Student: The target is the small ribosomal subunit protein uS15c from Aneura mirabilis: MHRNDFTCFTQSVYTKKDGSVESQICCLTNRIVKLTRHFQTHRKDYSSQRGLWKILGRRKRLLIYLLQTDAIGYRDLTTQLKIRKLKKK

The starting design is a 94-residue minibinder: SEDDLDQVAYVDIDLDGNIIADGFGEKVSEESRRIFLSILKKAAAYMRENGLSAEVLDEFVDELEDYLYEVVKAGGELTEEAAERLLRDFLAQQ

How does it sit?

Tutor: All structures and outcomes here are computed and may not hold for real proteins. The binder's first helix lies by target Trp53 and Lys60, and its strands reach target Thr36, Leu56, Arg59 and Arg84. Acidic residues on its third helix face target Arg84 and Lys87.

Student: What does V11L do?

Tutor: It ranks far worse, with no reliable pose. Binder Val11, in the first strand, hydrogen-bonds to target Arg84 through its backbone. Leucine could too, so its larger side chain may disturb the strand's placement.

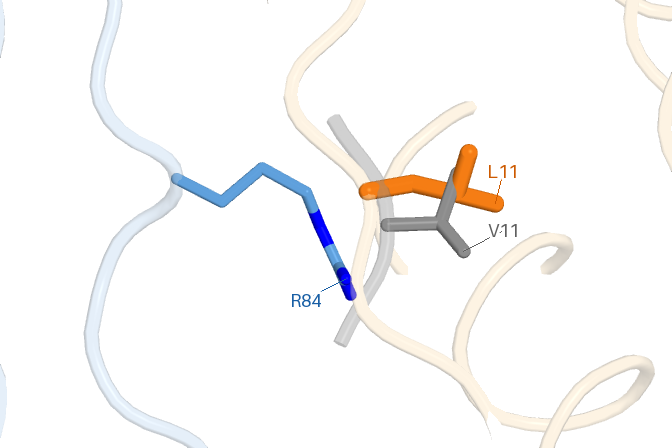
V11L near target Arg84, with the old side chain gray, the new one orange and target residues blue. The close-ups each come from a single predicted structure, whose polar contacts are dashed; only those that persist from model to model count as bonds in the text.

Student: And E30A+V61L?

Tutor: This variant scores far below the parent sequence. Binder Glu30 only grazed target Tyr46, while Val61 rested against target Arg84. No convincing complex remains, and either mutation could be responsible.

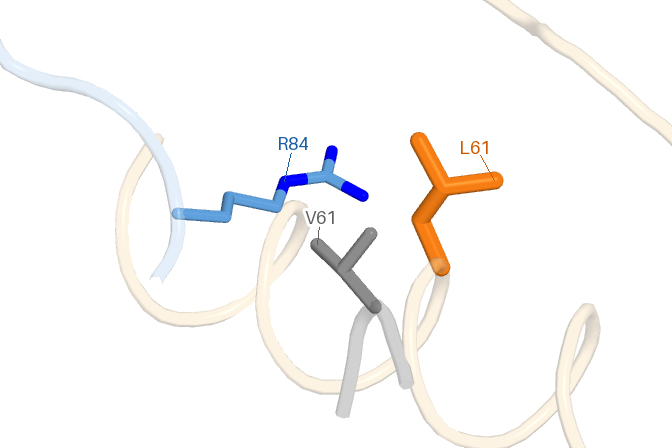
V61L with target Arg84.

Student: What about F24Y?

Tutor: It ranks worse. Binder Phe24, in the second strand, brushed target Trp53. Tyrosine keeps no steady contact and the binder sits differently, though the contacts don't reveal why a hydroxyl does that.

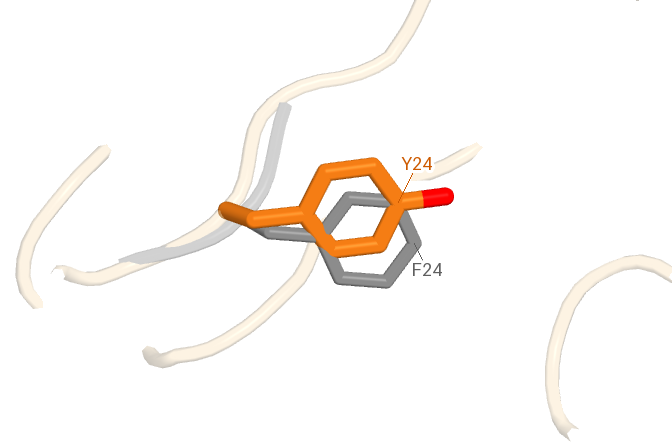
F24Y, with the old binder laid onto the new pose and no target residue close enough to draw.

Student: How does I19Y+E65A fare?

Tutor: It underperforms badly in silico, leaving the pose uncertain. Binder Ile19 sat in a loop skimming target Thr36 and Gln40, and Glu65 formed a salt bridge with target Arg84. Added bulk and lost charge are both possible causes.

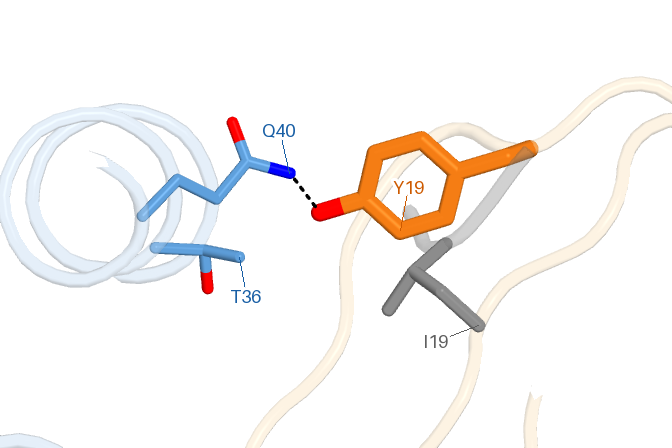
I19Y with target Thr36 and Gln40.

Student: And G23W?

Tutor: It ranks better and becomes the parent sequence. Binder Gly23, in the second strand, hardly reached target Leu52, Trp53 and Leu56. Tryptophan presses against them and hydrogen-bonds to the backbone of target Gln49. Covering this hydrophobic patch probably outweighs the hydrogen bonds that binder Leu5 and Gln7 lose with target Lys60.

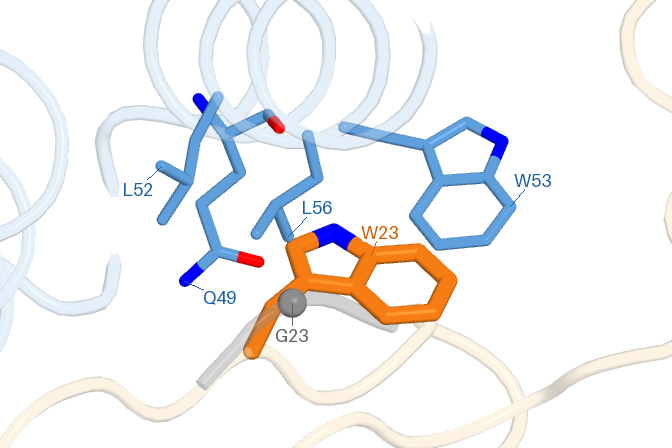
G23W with target Gln49, Leu52, Trp53 and Leu56.

Student: What happens with D12M?

Tutor: The variant ranks far worse and has no dependable pose. Binder Asp12 paired with target Arg59 and hydrogen-bonded to the backbone of target Arg84. Uncharged methionine cannot form that salt bridge, which suggests this site needs an acid.

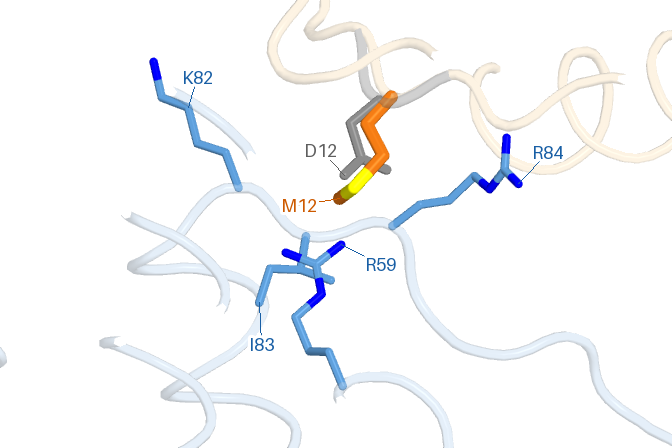
D12M laid onto the earlier design's pose, with target Arg59, Lys82, Ile83 and Arg84.

Student: And D22L?

Tutor: It outperforms the parent sequence in silico and is carried forward. Binder Leu22 keeps aspartate's backbone hydrogen bond to target Thr36. Elsewhere, binder Asp12 gains a salt bridge with target Arg84, and binder Arg33 no longer crowds the like-charged target Arg43, so the benefit may be indirect.

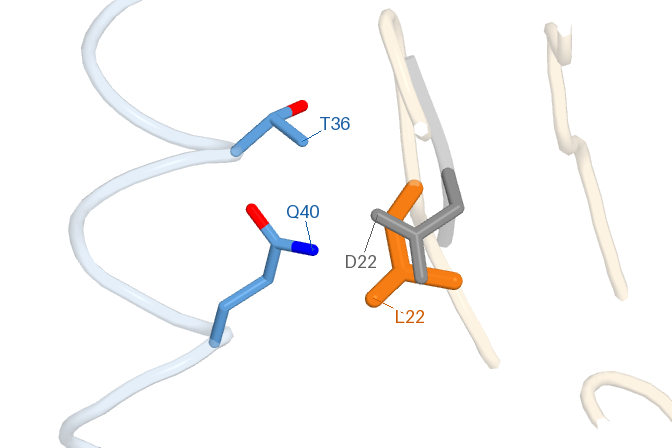
D22L with target Thr36 and Gln40.

Student: What does D62Q change?

Tutor: The ranking stays about level. Binder Gln62 still leans on target Lys87 but lacks aspartate's salt bridge to target Arg84. Binder Val11 and Asp12 also lose links to that arginine, while Tyr10 settles against it, perhaps compensating.

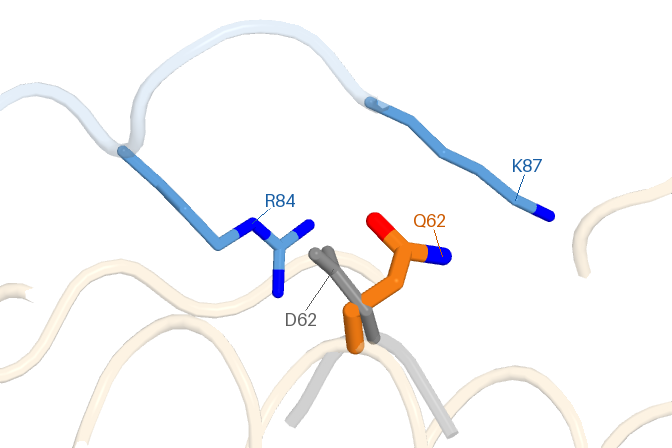
D62Q with target Arg84 and Lys87.

Student: And E30L?

Tutor: It scores about the same. In the parent sequence, Glu30 on the second helix pairs with target Arg43. Leucine makes no lasting contact, so that bridge appears dispensable.

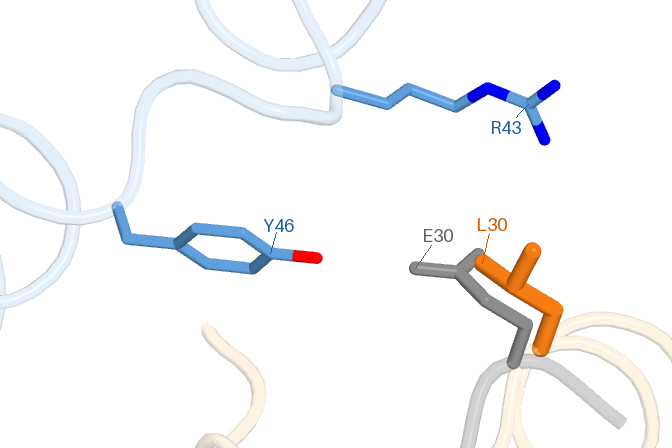
E30L with target Arg43 and Tyr46.

Student: How about Y10H+E65R?

Tutor: This pair ranks far worse, with no trustworthy pose. Binder Tyr10 lay against target Leu56 and hydrogen-bonded to target Arg59, and histidine is shorter and more polar. Binder Arg65 also reverses the charge that paired with target Arg84. Either could hurt.

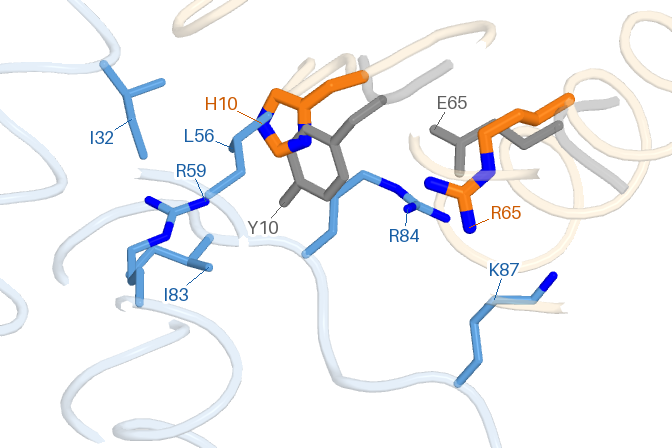
Y10H+E65R with target Ile32, Leu56, Arg59, Ile83, Arg84 and Lys87.

Student: And D58N+E65R?

Tutor: It performs much like the parent sequence. Binder Asn58 only grazes target Arg84, where aspartate packed, and Arg65 puts like charge beside that arginine. New salt bridges from binder Asp3 and Asp6 to target Lys60 may offset this. Since E65R is tolerated here, Y10H becomes the likelier culprit in the previous variant, though it is never tested alone.

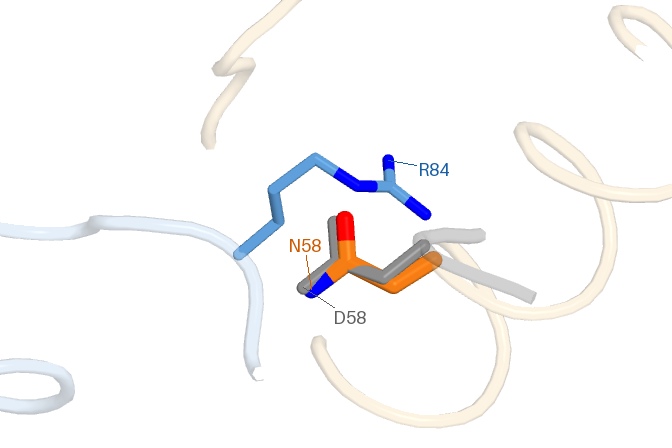
D58N with target Arg84.

Student: What about S1N+Q7N?

Tutor: The ranking hardly moves. Binder Ser1 had no steady contact in the parent sequence, and Gln7 merely brushed target Trp53 and Lys60. Neither asparagine engages the target, so little is lost.

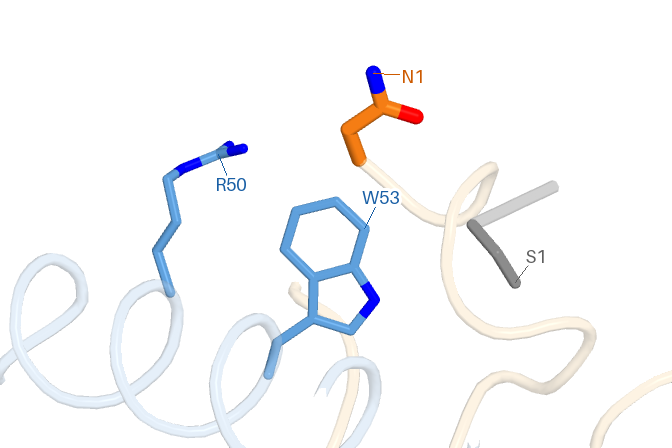
S1N, with the old binder laid onto the new pose, near target Arg50 and Trp53.

Student: And L22Q+F24N?

Tutor: It scores far below the parent sequence and finds no reliable pose. Binder Leu22 made the backbone bond to target Thr36, and Phe24 lightly touched target Gln49. Making both polar may unsettle the strand carrying Trp23, but their effects can't be separated.

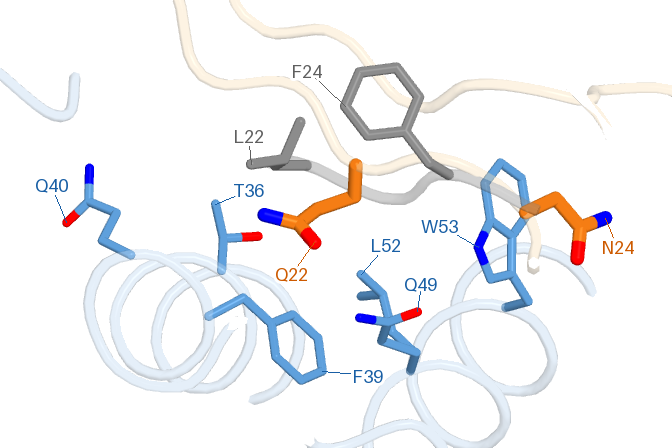
L22Q+F24N with target Thr36, Phe39, Gln40, Gln49, Leu52 and Trp53.

Student: What does D4L+E26P do?

Tutor: It ranks about even. Binder Asp4 only skimmed target Trp53, whereas leucine makes a backbone hydrogen bond to it and nestles against it and target Leu56. Binder Pro26 gives up glutamate's salt bridge with target Arg50. The changes may cancel, or both may matter little.

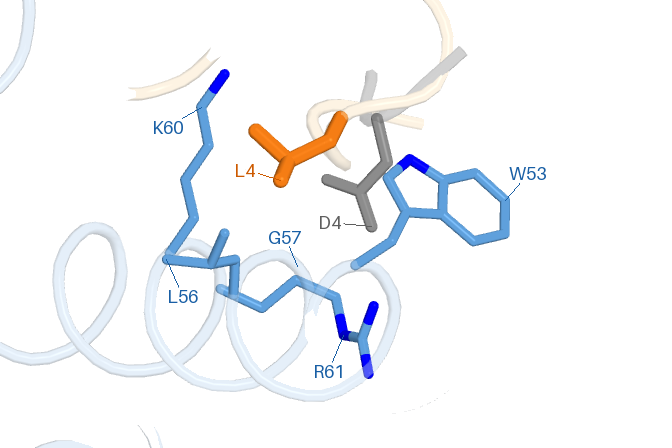
D4L with target Trp53, Leu56, Gly57, Lys60 and Arg61.

Student: And L5M+E30M?

Tutor: There is no clear change. Binder Met5 loses leucine's faint contact with target Trp53, and Met30 just brushes target Arg43 where glutamate paired with it. Again, that bridge seems optional.

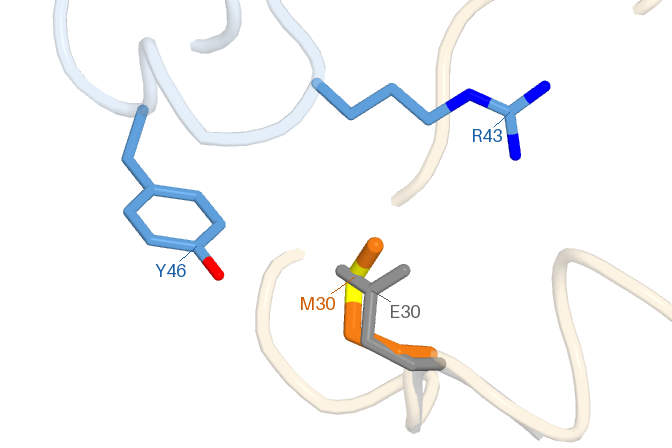
E30M with target Arg43 and Tyr46.

Student: How does D58K fare?

Tutor: It underperforms in silico. Binder Lys58 rests against target Arg84 as aspartate did, but binder Asp12 loses its salt bridges to target Arg59 and Arg84, and Ile20 leaves target Lys82. Neutral asparagine was tolerated alongside E65R, so positive charge at position 58 is the likely problem.

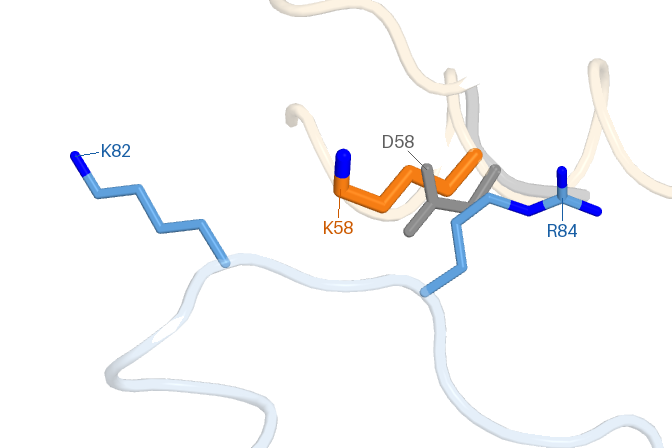
D58K with target Lys82 and Arg84.

Student: And W23L?

Tutor: It scores on a par with the parent sequence. Binder Leu23 loses the hydrogen bond to target Gln49 and the contact with Leu56, yet packs against target Phe39, Gln49, Leu52 and Trp53. Hydrophobic coverage apparently matters more than tryptophan itself.

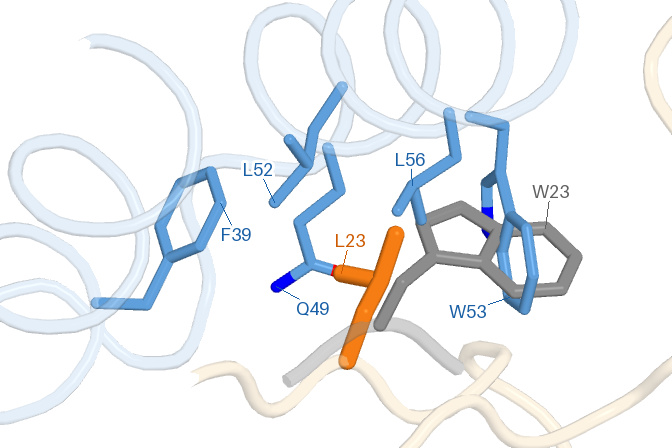
W23L with target Phe39, Gln49, Leu52, Trp53 and Leu56.

Student: What about L5E+I20F?

Tutor: It ranks better, and both mutations are kept. Binder Leu5 grazed target Trp53, while Glu5 has no steady contact. Binder Phe20 lies against target Lys82, as isoleucine did. Binder Asp12 trades its bridge to target Arg84 for packing on target Ile83, and binder Glu55 pairs with target Arg75. A broader ring against lysine's carbon chain could help, as could extra negative charge near a basic target, but neither is isolated.

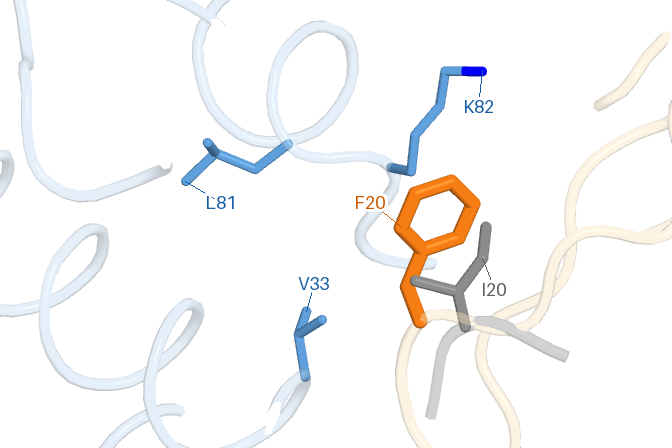
I20F with target Val33, Leu81 and Lys82.

Student: Which design is best overall?

Tutor: The one carrying L5E+I20F+D22L+G23W ranks far better than the start, with a confidently predicted interface: SEDDEDQVAYVDIDLDGNIFALWFGEKVSEESRRIFLSILKKAAAYMRENGLSAEVLDEFVDELEDYLYEVVKAGGELTEEAAERLLRDFLAQQ

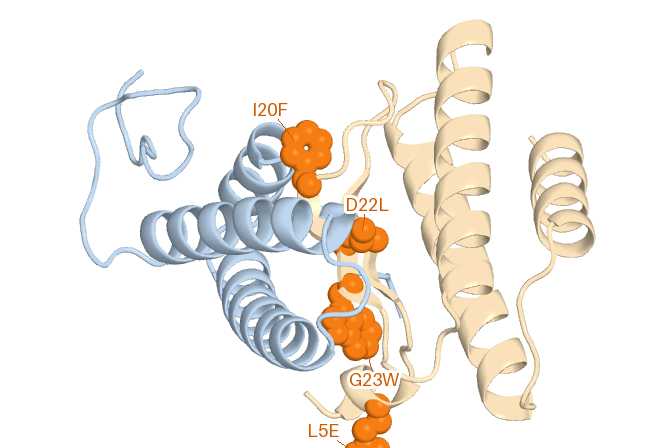
The final complex, with the target pale blue, the binder pale orange and side chains that differ from the start as orange spheres.

Student: What does this target want from a binder?

Tutor: The predictions favor a large hydrophobic residue, tryptophan or leucine, at binder position 23, covering the patch around target Trp53. They favor an acid at position 12 facing target Arg59, valine at 11, and leucine over aspartate at 22. Phenylalanine is preferred to tyrosine at 24. Less certainly, they support Tyr10 against target Leu56 and Arg59, and Phe20 against target Lys82.

Acids on the binder's third helix complement target Arg75, Arg84 and Lys87, although individual bridges there, like that of binder Glu30, can be spared. The changes to avoid are leucine at 11, loss of the acid at 12, lysine at 58, and making positions 22 and 24 polar together.